Nanobody design against a bacterial ArsR family regulator

The target was a bacterial DNA-binding transcriptional regulator of the ArsR family, possibly one domain of it. Its binding site was a largely helical surface with an adjoining loop and strand.

Target sequence: MTNEILSHPVDLAHPNCEEITLTQVLFALSDPSRLEIVRQLDDGPLEMARCHLSDPNVPKSTRSHLMKVLRESGVVWNKPNGRGRLLSLRREELDQRFPGLLDAVLNVAKG

Starting nanobody: QVQLVESGGGLVQAGGSLRLSCAASRYTTDFKVMAWFRRAPGKEREFVAAIFVKREYPYYADSVKGRFTISRDHAKNTVSLQMNSLRPEDTAVYYCAIMLRRGTVTRPESYDYWGQGTRVTVSA

Computed backbone of the complex, before any changes:
Amino acid sequence: MTNEILSHPVDLAHPNCEEITLTQVLFALSDPSRLEIVRQLDDGPLEMARCHLSDPNVPKSTRSHLMKVLRESGVVWNKPNGRGRLLSLRREELDQRFPGLLDAVLNVAKG
Amino acid sequence: QVQLVESGGGLVQAGGSLRLSCAASRYTTDFKVMAWFRRAPGKEREFVAAIFVKREYPYYADSVKGRFTISRDHAKNTVSLQMNSLRPEDTAVYYCAIMLRRGTVTRPESYDYWGQGTRVTVSA
């Protein structure tokens, strides 16, 4: 059974590289749950449905908001992948704009 | 210490295929990314392909997408690069590399261990 015709995931808006600002990135990385998501993506791209938070009871609306902040800040790509969505870090663009920033955050972050 | 041994390089005519292999001498559980880079005569090292070990997710340089396939051979604890539809501009020394820590997949500076390289020559 496929849902390809009626509800394919749409492309969500992402900022262009030059639109990414330092303060928006720092805000996106300042939340424990968003940082948890980013740490998982440091291991490679991940389907959104497989991205987990330590608290299993986080509501869907909260998860949706976390993902929106990560996308709109320019930290994460959130793109269609079949019937779902694939998340990945915008590492090359973040490293271009803010050399060393992402690695500094992730190297000191502990799970 | 990790030693990387590449194999499978050689001479091939344009349009041909080669399969490169890279074996790590030790323990692979801490490897985050395994990758292939290449250096053509007179040029800097450039990224070719990588695979995130945990996710087994492949990444490719635009110049090789659709022609090259990176994969892991779990039984032999190796990473391989299948190179099809080879062109003269693919002529280079190919290096296997391993990233232990976080870094940018396409940047050589992010990689901790490097092999000695295997030469691939593609004749017109």

Numbering runs sequentially along each chain, without an antibody scheme. All structures and binding outcomes here were computed, and none was measured.

Initially, binder Lys32 in CDR1 formed salt bridges with target Asp42 and Asp43. CDR2 covered the target's Gly44 to Leu46 loop, and CDR3 reached target Arg91 and Glu92. Each trial altered the baseline, the best design so far, and its changes were discarded unless it ranked higher.

Trial 1 combined p.Tyr57Phe with p.Gly103Leu and ranked lower than the starting design. Binder Tyr57 had rested on target Pro45 and Leu86, while the backbone of binder Gly103 had hydrogen-bonded to target Arg91. The variant lost a hydroxyl and a flexible glycine, but could not be placed reliably enough to show which mattered.

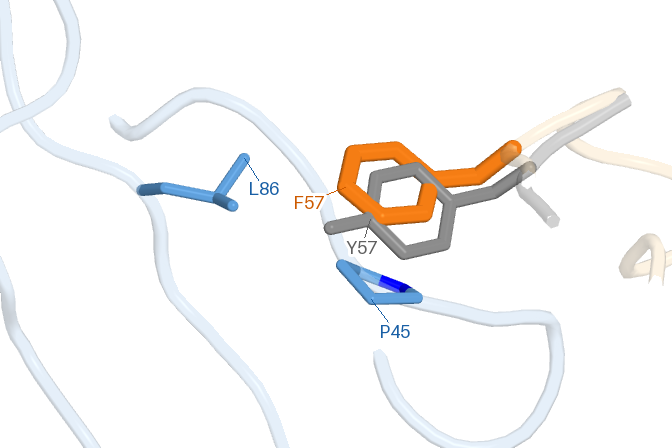
The p.Tyr57Phe change beside target Pro45 and Leu86, with the old side chain gray, the new one orange and target residues blue. Dashes in these pictures mark polar contacts in a single prediction; some don't hold up in repeat predictions, and the text doesn't count them.

Trial 2, p.Gly103Leu with p.Thr104Leu, was predicted to weaken binding. The original residues had met target Arg91 and Glu92, respectively. Two bulky leucines may have been hard to fit into CDR3 as it then stood, though no dependable pose emerged to confirm this.

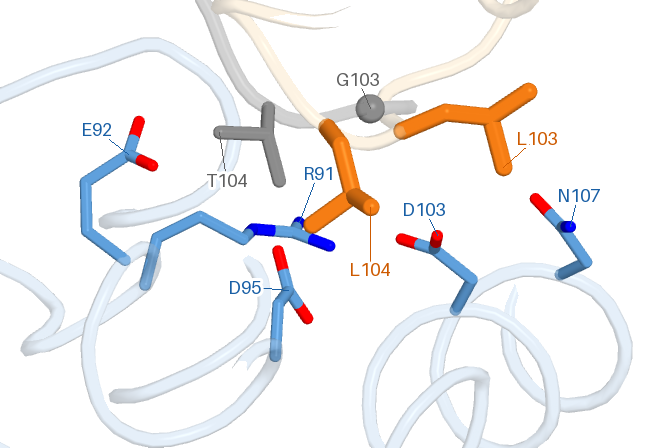
The p.Gly103Leu and p.Thr104Leu changes near target Arg91, Glu92 and Asp95.

In trial 3, p.Phe52Leu, p.Tyr57Ala and p.Arg102Lys gave a predicted loss. Both binder rings had lain against target Pro45, and binder Arg102 had formed a salt bridge with target Asp42. Lysine preserved the charge, but the smaller replacements for the rings offered less packing surface. The new contacts were uncertain, and no single change could be blamed.

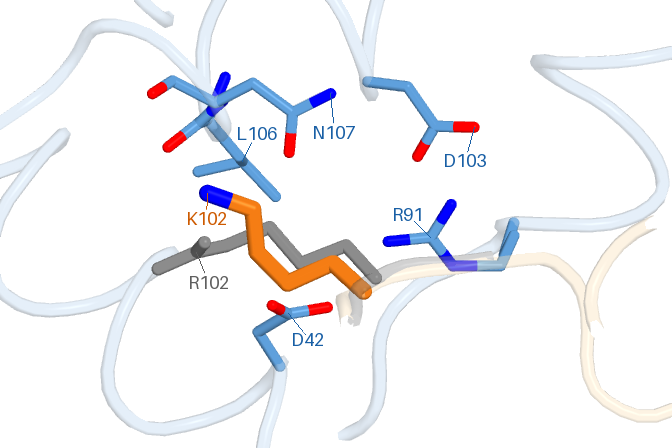
The p.Arg102Lys change overlaid on the earlier pose, with target Asp42, Arg91 and Leu106.

Trial 4 brought together p.Tyr57Phe, p.Arg102Gly and p.Thr104Leu, and was inferior by the score. Glycine removed the binder side chain that had reached target Asp42 and Leu106. That loss may have gone uncompensated by the other changes, but the variant's placement was too doubtful to tell.

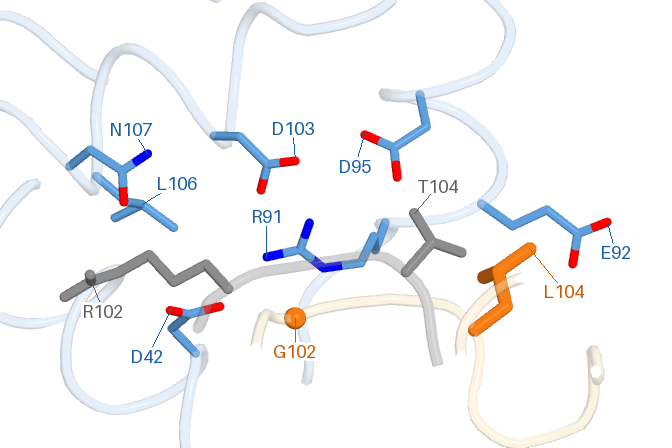
The p.Arg102Gly and p.Thr104Leu changes with target Asp42, Glu92 and Leu106.

Trial 5 paired p.Arg55Tyr with p.Val105Ile, ranked higher and became the baseline. Binder Tyr55 lost arginine's hydrogen bond to the backbone of target Gln40 but kept the packing against target Asp43, Gly44 and Leu46, a stretch that may suit a flat, neutral side chain. Binder position 105 made no steady contact before or after. Elsewhere, binder Arg102 left target Leu106 and gained hydrogen bonds to the backbone of target Leu41 and Asp42.

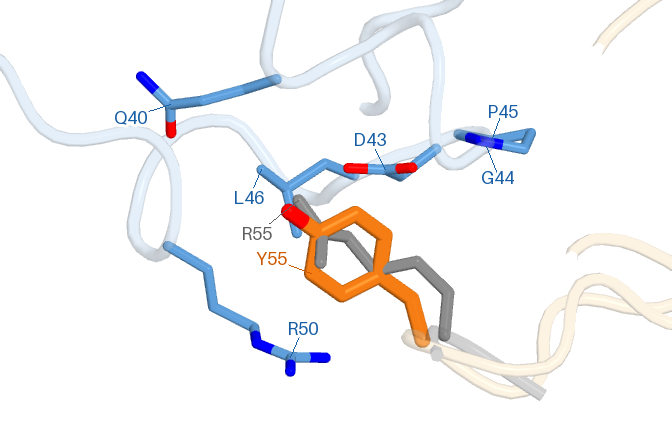
The p.Arg55Tyr change with target Gln40, Asp43, Gly44 and Leu46.

Trial 6 applied p.Gly103Leu and p.Thr104Leu to this baseline, and the pair was expected to hurt. Binder Gly103 had only grazed target Arg91, while binder Thr104 had touched target Glu92 and hydrogen-bonded to target Asp95. Leucine lacks threonine's hydroxyl, and there was no trustworthy pose to show any packing gained in exchange.

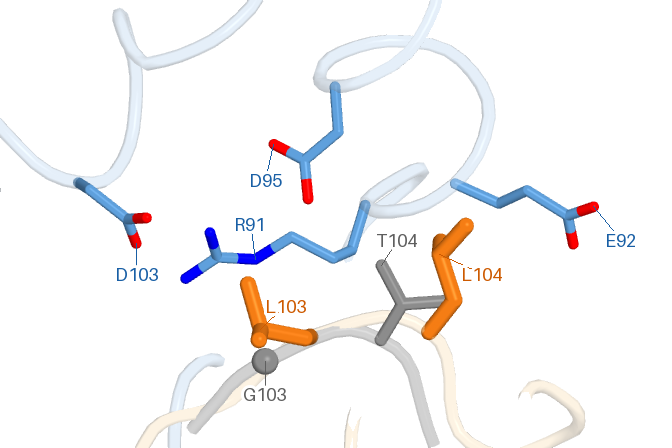
The p.Gly103Leu and p.Thr104Leu changes beside target Arg91, Glu92, Asp95 and Asp103.

With p.Val53Gly and p.Thr104Pro, trial 7 ranked far lower. Binder Val53 had made no steady target contact, whereas binder Thr104 had engaged target Glu92 and Asp95. Glycine loosens a backbone and proline restricts it, so either loop might have changed shape, although the pose was unresolved.

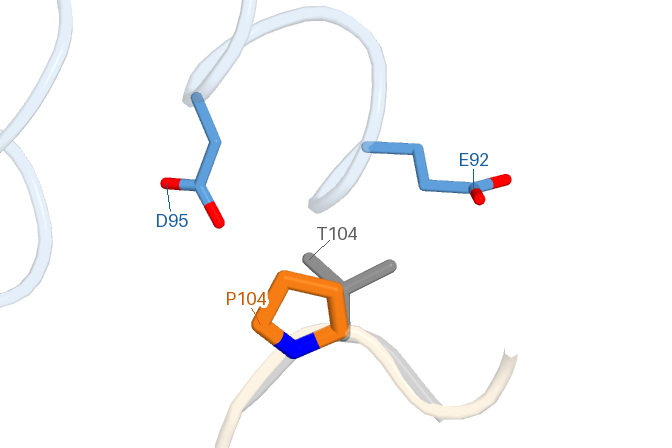
The p.Thr104Pro change overlaid on the earlier pose, with target Glu92 and Asp95.

Trial 8 introduced p.Tyr57Arg and p.Arg101Lys, for a large predicted loss. Binder Arg101 had only brushed target Asn107, but binder Tyr57 had covered target Pro45 and Leu86. A flexible, charged arginine plausibly suited that nonpolar patch poorly, though the changes were not separated and the new contacts were unclear.

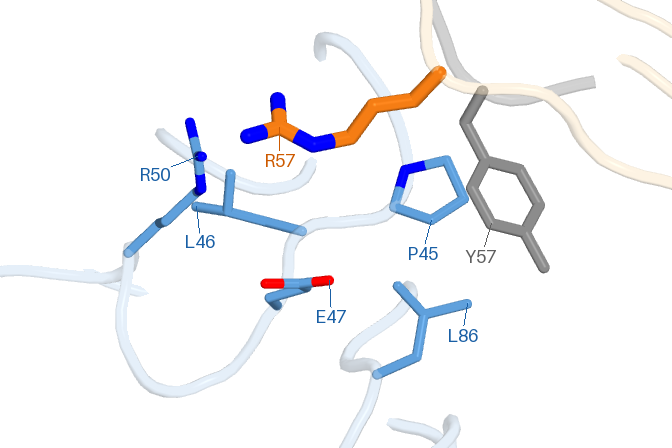
The p.Tyr57Arg change near target Pro45, Arg50 and Leu86.

Trial 9, comprising p.Tyr55Ile, p.Tyr59Arg and p.Arg102Tyr, was far inferior by the score. It removed the binder ring lying on target Asp43, Gly44 and Leu46, along with the arginine bonded to the backbone of target Leu41 and Asp42. Binder Tyr59 had lacked a steady contact in this baseline. Without a reliable pose, the cause stayed open.

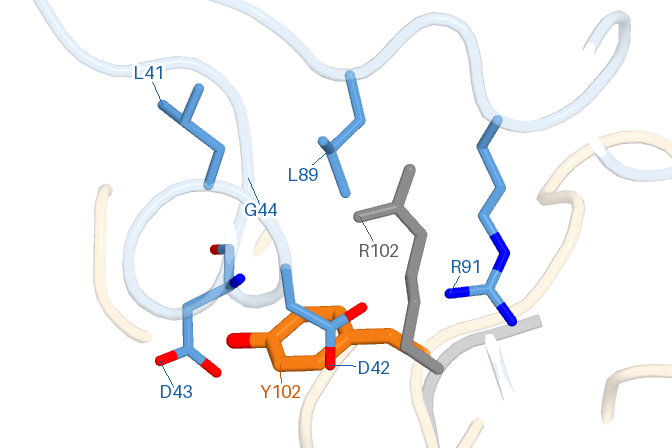
The p.Arg102Tyr change overlaid on the earlier pose, with target Leu41, Asp42 and Arg91.

In trial 10, p.Tyr55Asn, p.Arg102Gly and p.Thr104Asp left the ranking about unchanged, so the baseline stood. The pose shifted, and binder Asn55 hydrogen-bonded to the backbone of target Gly44 and Pro45. Binder Gly102 only skimmed target Arg91, and binder Asp104 put a negative charge beside target Glu92. The new bonds may have offset that repulsion and the lost arginine contacts.

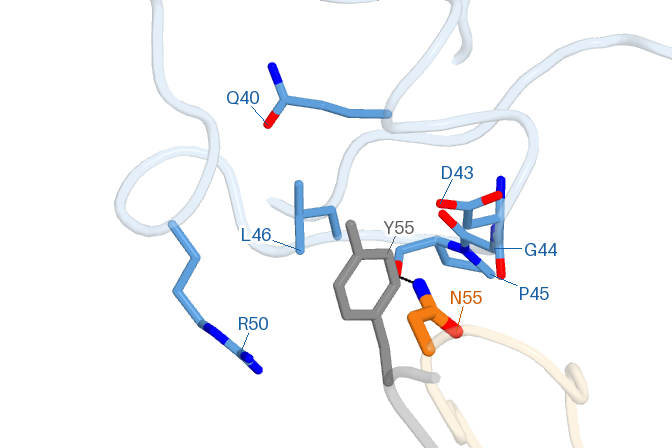
The p.Tyr55Asn change with target Asp43, Gly44, Pro45 and Leu46.

Trial 11 made p.Tyr55Asn and p.Ile105Val, ranked about level and was not kept. Binder Asn55 traded some of tyrosine's packing for hydrogen bonds to the backbone of target Asp43, Gly44 and Pro45, while binder Val105 made no steady contact. This variant differed from the start only at position 55, suggesting that replacing arginine there had driven the predicted gain in trial 5.

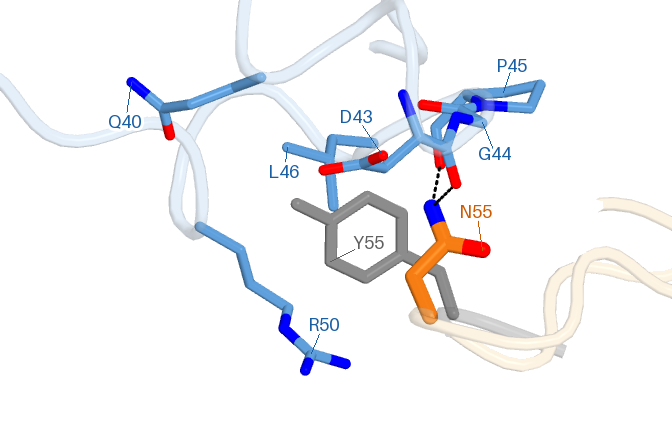
The p.Tyr55Asn change beside target Asp43, Gly44 and Pro45.

Trial 13's predecessor, trial 12, used p.Arg101Thr, p.Arg102Asn and p.Thr104Lys and was predicted to weaken binding. Asparagine probably lacked the reach that had let binder Arg102 bond to the target backbone. Binder Lys104 might have paired with target Glu92 or Asp95, but no credible pose supported that.

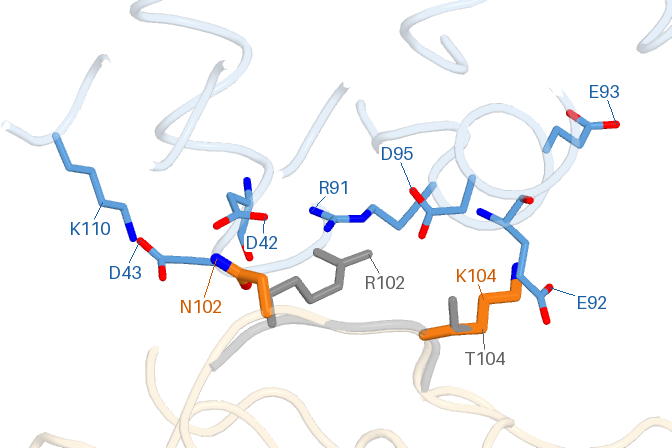
The p.Arg102Asn and p.Thr104Lys changes overlaid on the earlier pose, with target Asp42, Glu92 and Asp95.

Trial 13 combined p.Tyr57Phe, p.Arg102Gly and p.Gly103Leu for a large predicted gain, and all three entered the baseline. Binder Phe57 still covered target Pro45 and Leu86. Binder Gly102 gave up arginine's hydrogen bonds, but binder Leu103 now lay against target Arg91 and Leu102, where glycine had made little contact. Binder Phe52 also reached target Arg91, and binder Arg101 settled against target Asn107. Less favorably, binder Lys32 lost its salt bridge to target Asp43 and approached the positive target Arg91.

Each change had already appeared in a losing combination. Binder Leu103 had previously always followed Arg102, so a neighboring glycine may have provided the room or flexibility it needed.

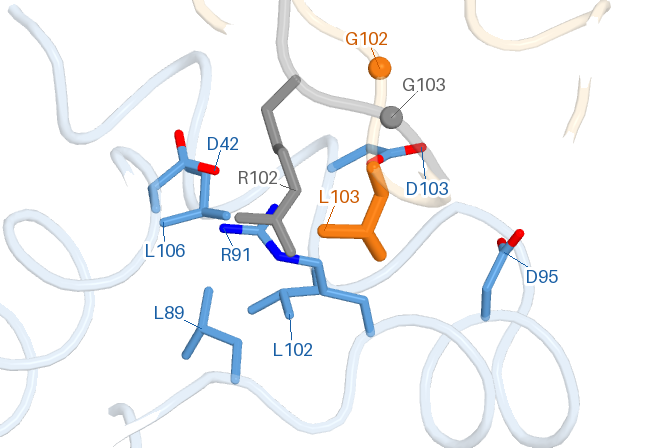
The p.Arg102Gly and p.Gly103Leu changes with target Asp42, Arg91, Leu102 and Asp103.

Trial 14, p.Phe52Asp with p.Leu103Asp, ranked far lower. Binder Phe52 had spanned target Asp43, Gly44, Pro45 and Arg91, and binder Leu103 had reached target Leu102. No convincing pose formed, but replacing hydrophobic packing with carboxylates on an already acidic surface was probably costly.

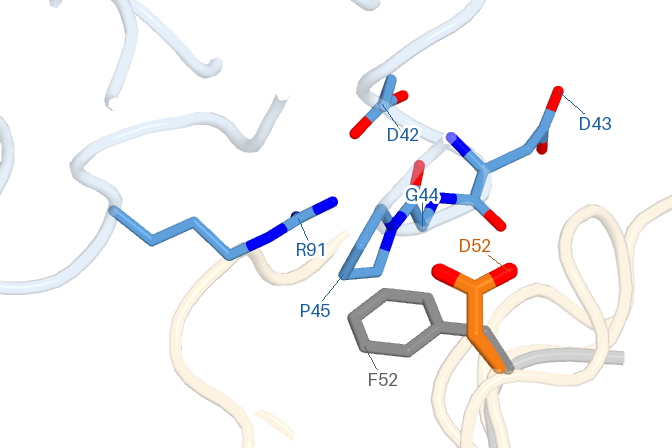
The p.Phe52Asp change overlaid on the earlier pose, with target Asp43, Pro45 and Arg91.

In trial 15, p.Phe52Leu, p.Leu103Val and p.Arg107Tyr were expected to hurt greatly. The first two shrank the binder side chains around target Arg91, and the third removed binder Arg107's salt bridge to target Asp95. Size and shape may therefore have mattered beyond hydrophobicity, though the pose was uncertain and the effects were entangled.

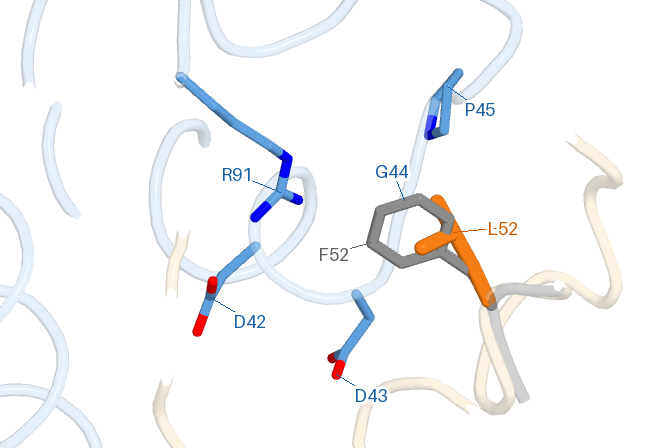
The p.Phe52Leu change overlaid on the earlier pose, with target Gly44, Pro45 and Arg91.

Trial 16 paired p.Phe57Leu with p.Leu100Trp and produced a large predicted loss. Leucine may have covered target Pro45 and Leu86 less fully than the ring. Binder Leu100 had made no steady target contact, but a bulky tryptophan could have disturbed CDR3. The variant could not be positioned well enough to distinguish these explanations.

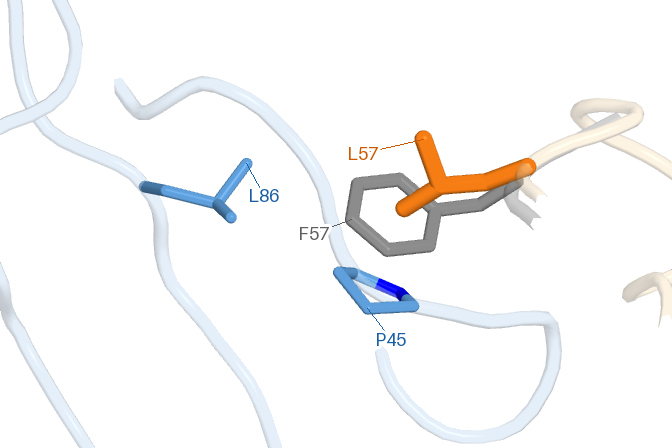
The p.Phe57Leu change with target Pro45 and Leu86.

Trial 17, p.Tyr59Ile with p.Thr104Leu, was predicted to strengthen binding and became the baseline. Binder Ile59 lost tyrosine's contact with target Pro45. Binder Leu104 gave up threonine's hydrogen bond but spread across target Arg91, Glu92 and Asp95, presumably against their carbon-rich portions. Target Arg91 also gained a hydrogen bond to the backbone of binder Leu103 and packing from binder Ile105, while binder Arg101 hydrogen-bonded to target Asn107. Earlier designs with Leu104 had ranked lower, so it may have needed the binder's Gly102 and Leu103 together, although Ile59's contribution was not isolated.

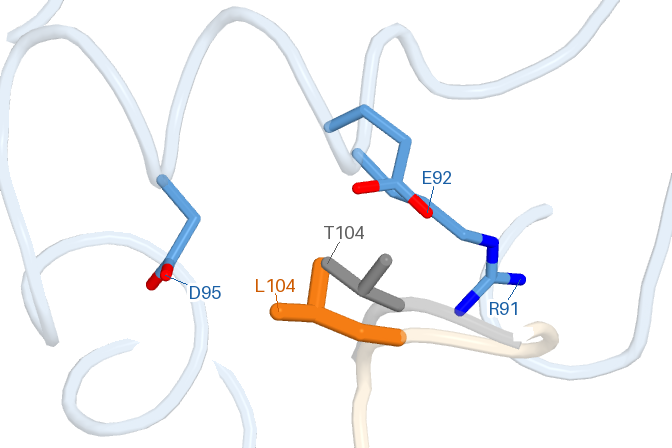
The p.Thr104Leu change with target Arg91, Glu92 and Asp95.

With p.Phe57Glu and p.Arg107Asn, trial 18 was far inferior by the score. Binder Arg107 no longer had a steady contact in this baseline, which made a charge facing nonpolar target Pro45 and Leu86 the likelier problem. The variant's own contacts could not be established.

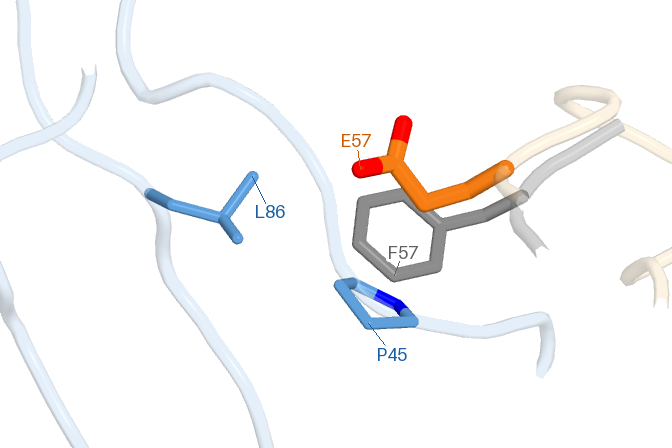
The p.Phe57Glu change beside target Pro45 and Leu86.

Trial 19 introduced p.Tyr55Asn and p.Leu103Arg and ranked far lower. Binder Asn55 again bonded to the backbone of target Gly44 and Pro45. Binder Arg103, however, lost leucine's packing against target Leu102 and Asp103 and scarcely met the like-charged target Arg91, which also lost contact with binder Phe52. Since Asn55 had been tolerated earlier, losing the leucine was the more probable cause.

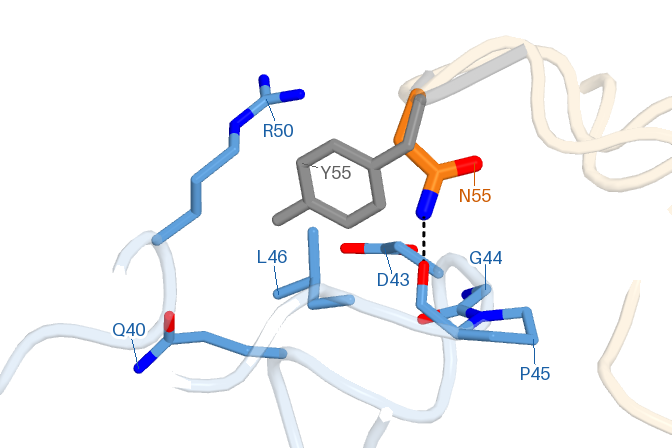
The p.Tyr55Asn change near target Gly44, Pro45 and Leu46.

The best design came from trial 17 and ranked far higher than the start, with a confidently predicted interface. It carried p.Arg55Tyr, p.Tyr57Phe, p.Tyr59Ile, p.Arg102Gly, p.Gly103Leu, p.Thr104Leu and p.Val105Ile.

Final nanobody: QVQLVESGGGLVQAGGSLRLSCAASRYTTDFKVMAWFRRAPGKEREFVAAIFVKYEFPIYADSVKGRFTISRDHAKNTVSLQMNSLRPEDTAVYYCAIMLRGLLITRPESYDYWGQGTRVTVSA

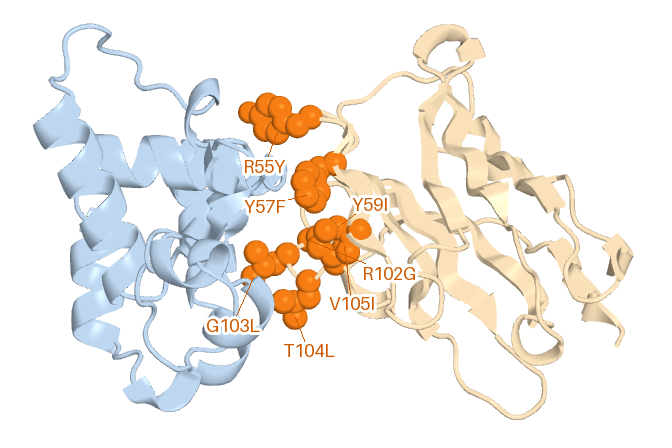
The whole final complex, with the target pale blue, the binder pale orange and side chains that differ from the start as orange spheres.

Around the target's Pro45 loop, the predictions favored aromatic rings at binder positions 52 and 57, and either a packing tyrosine or a hydrogen-bonding asparagine at 55. Binder Lys32 and Lys54 supplied salt bridges to target Asp42 and Asp43, though neither was varied. Around target Arg91, they favored the binder's Gly102, Leu103 and Leu104 as a unit, a flexible residue followed by hydrophobic ones, flanked by contacts from binder Arg101 and Ile105. They disfavored combinations that put charged or smaller side chains at binder 52 or 57, replaced the established Leu103, placed proline at 104, or added Leu103 while keeping Arg102.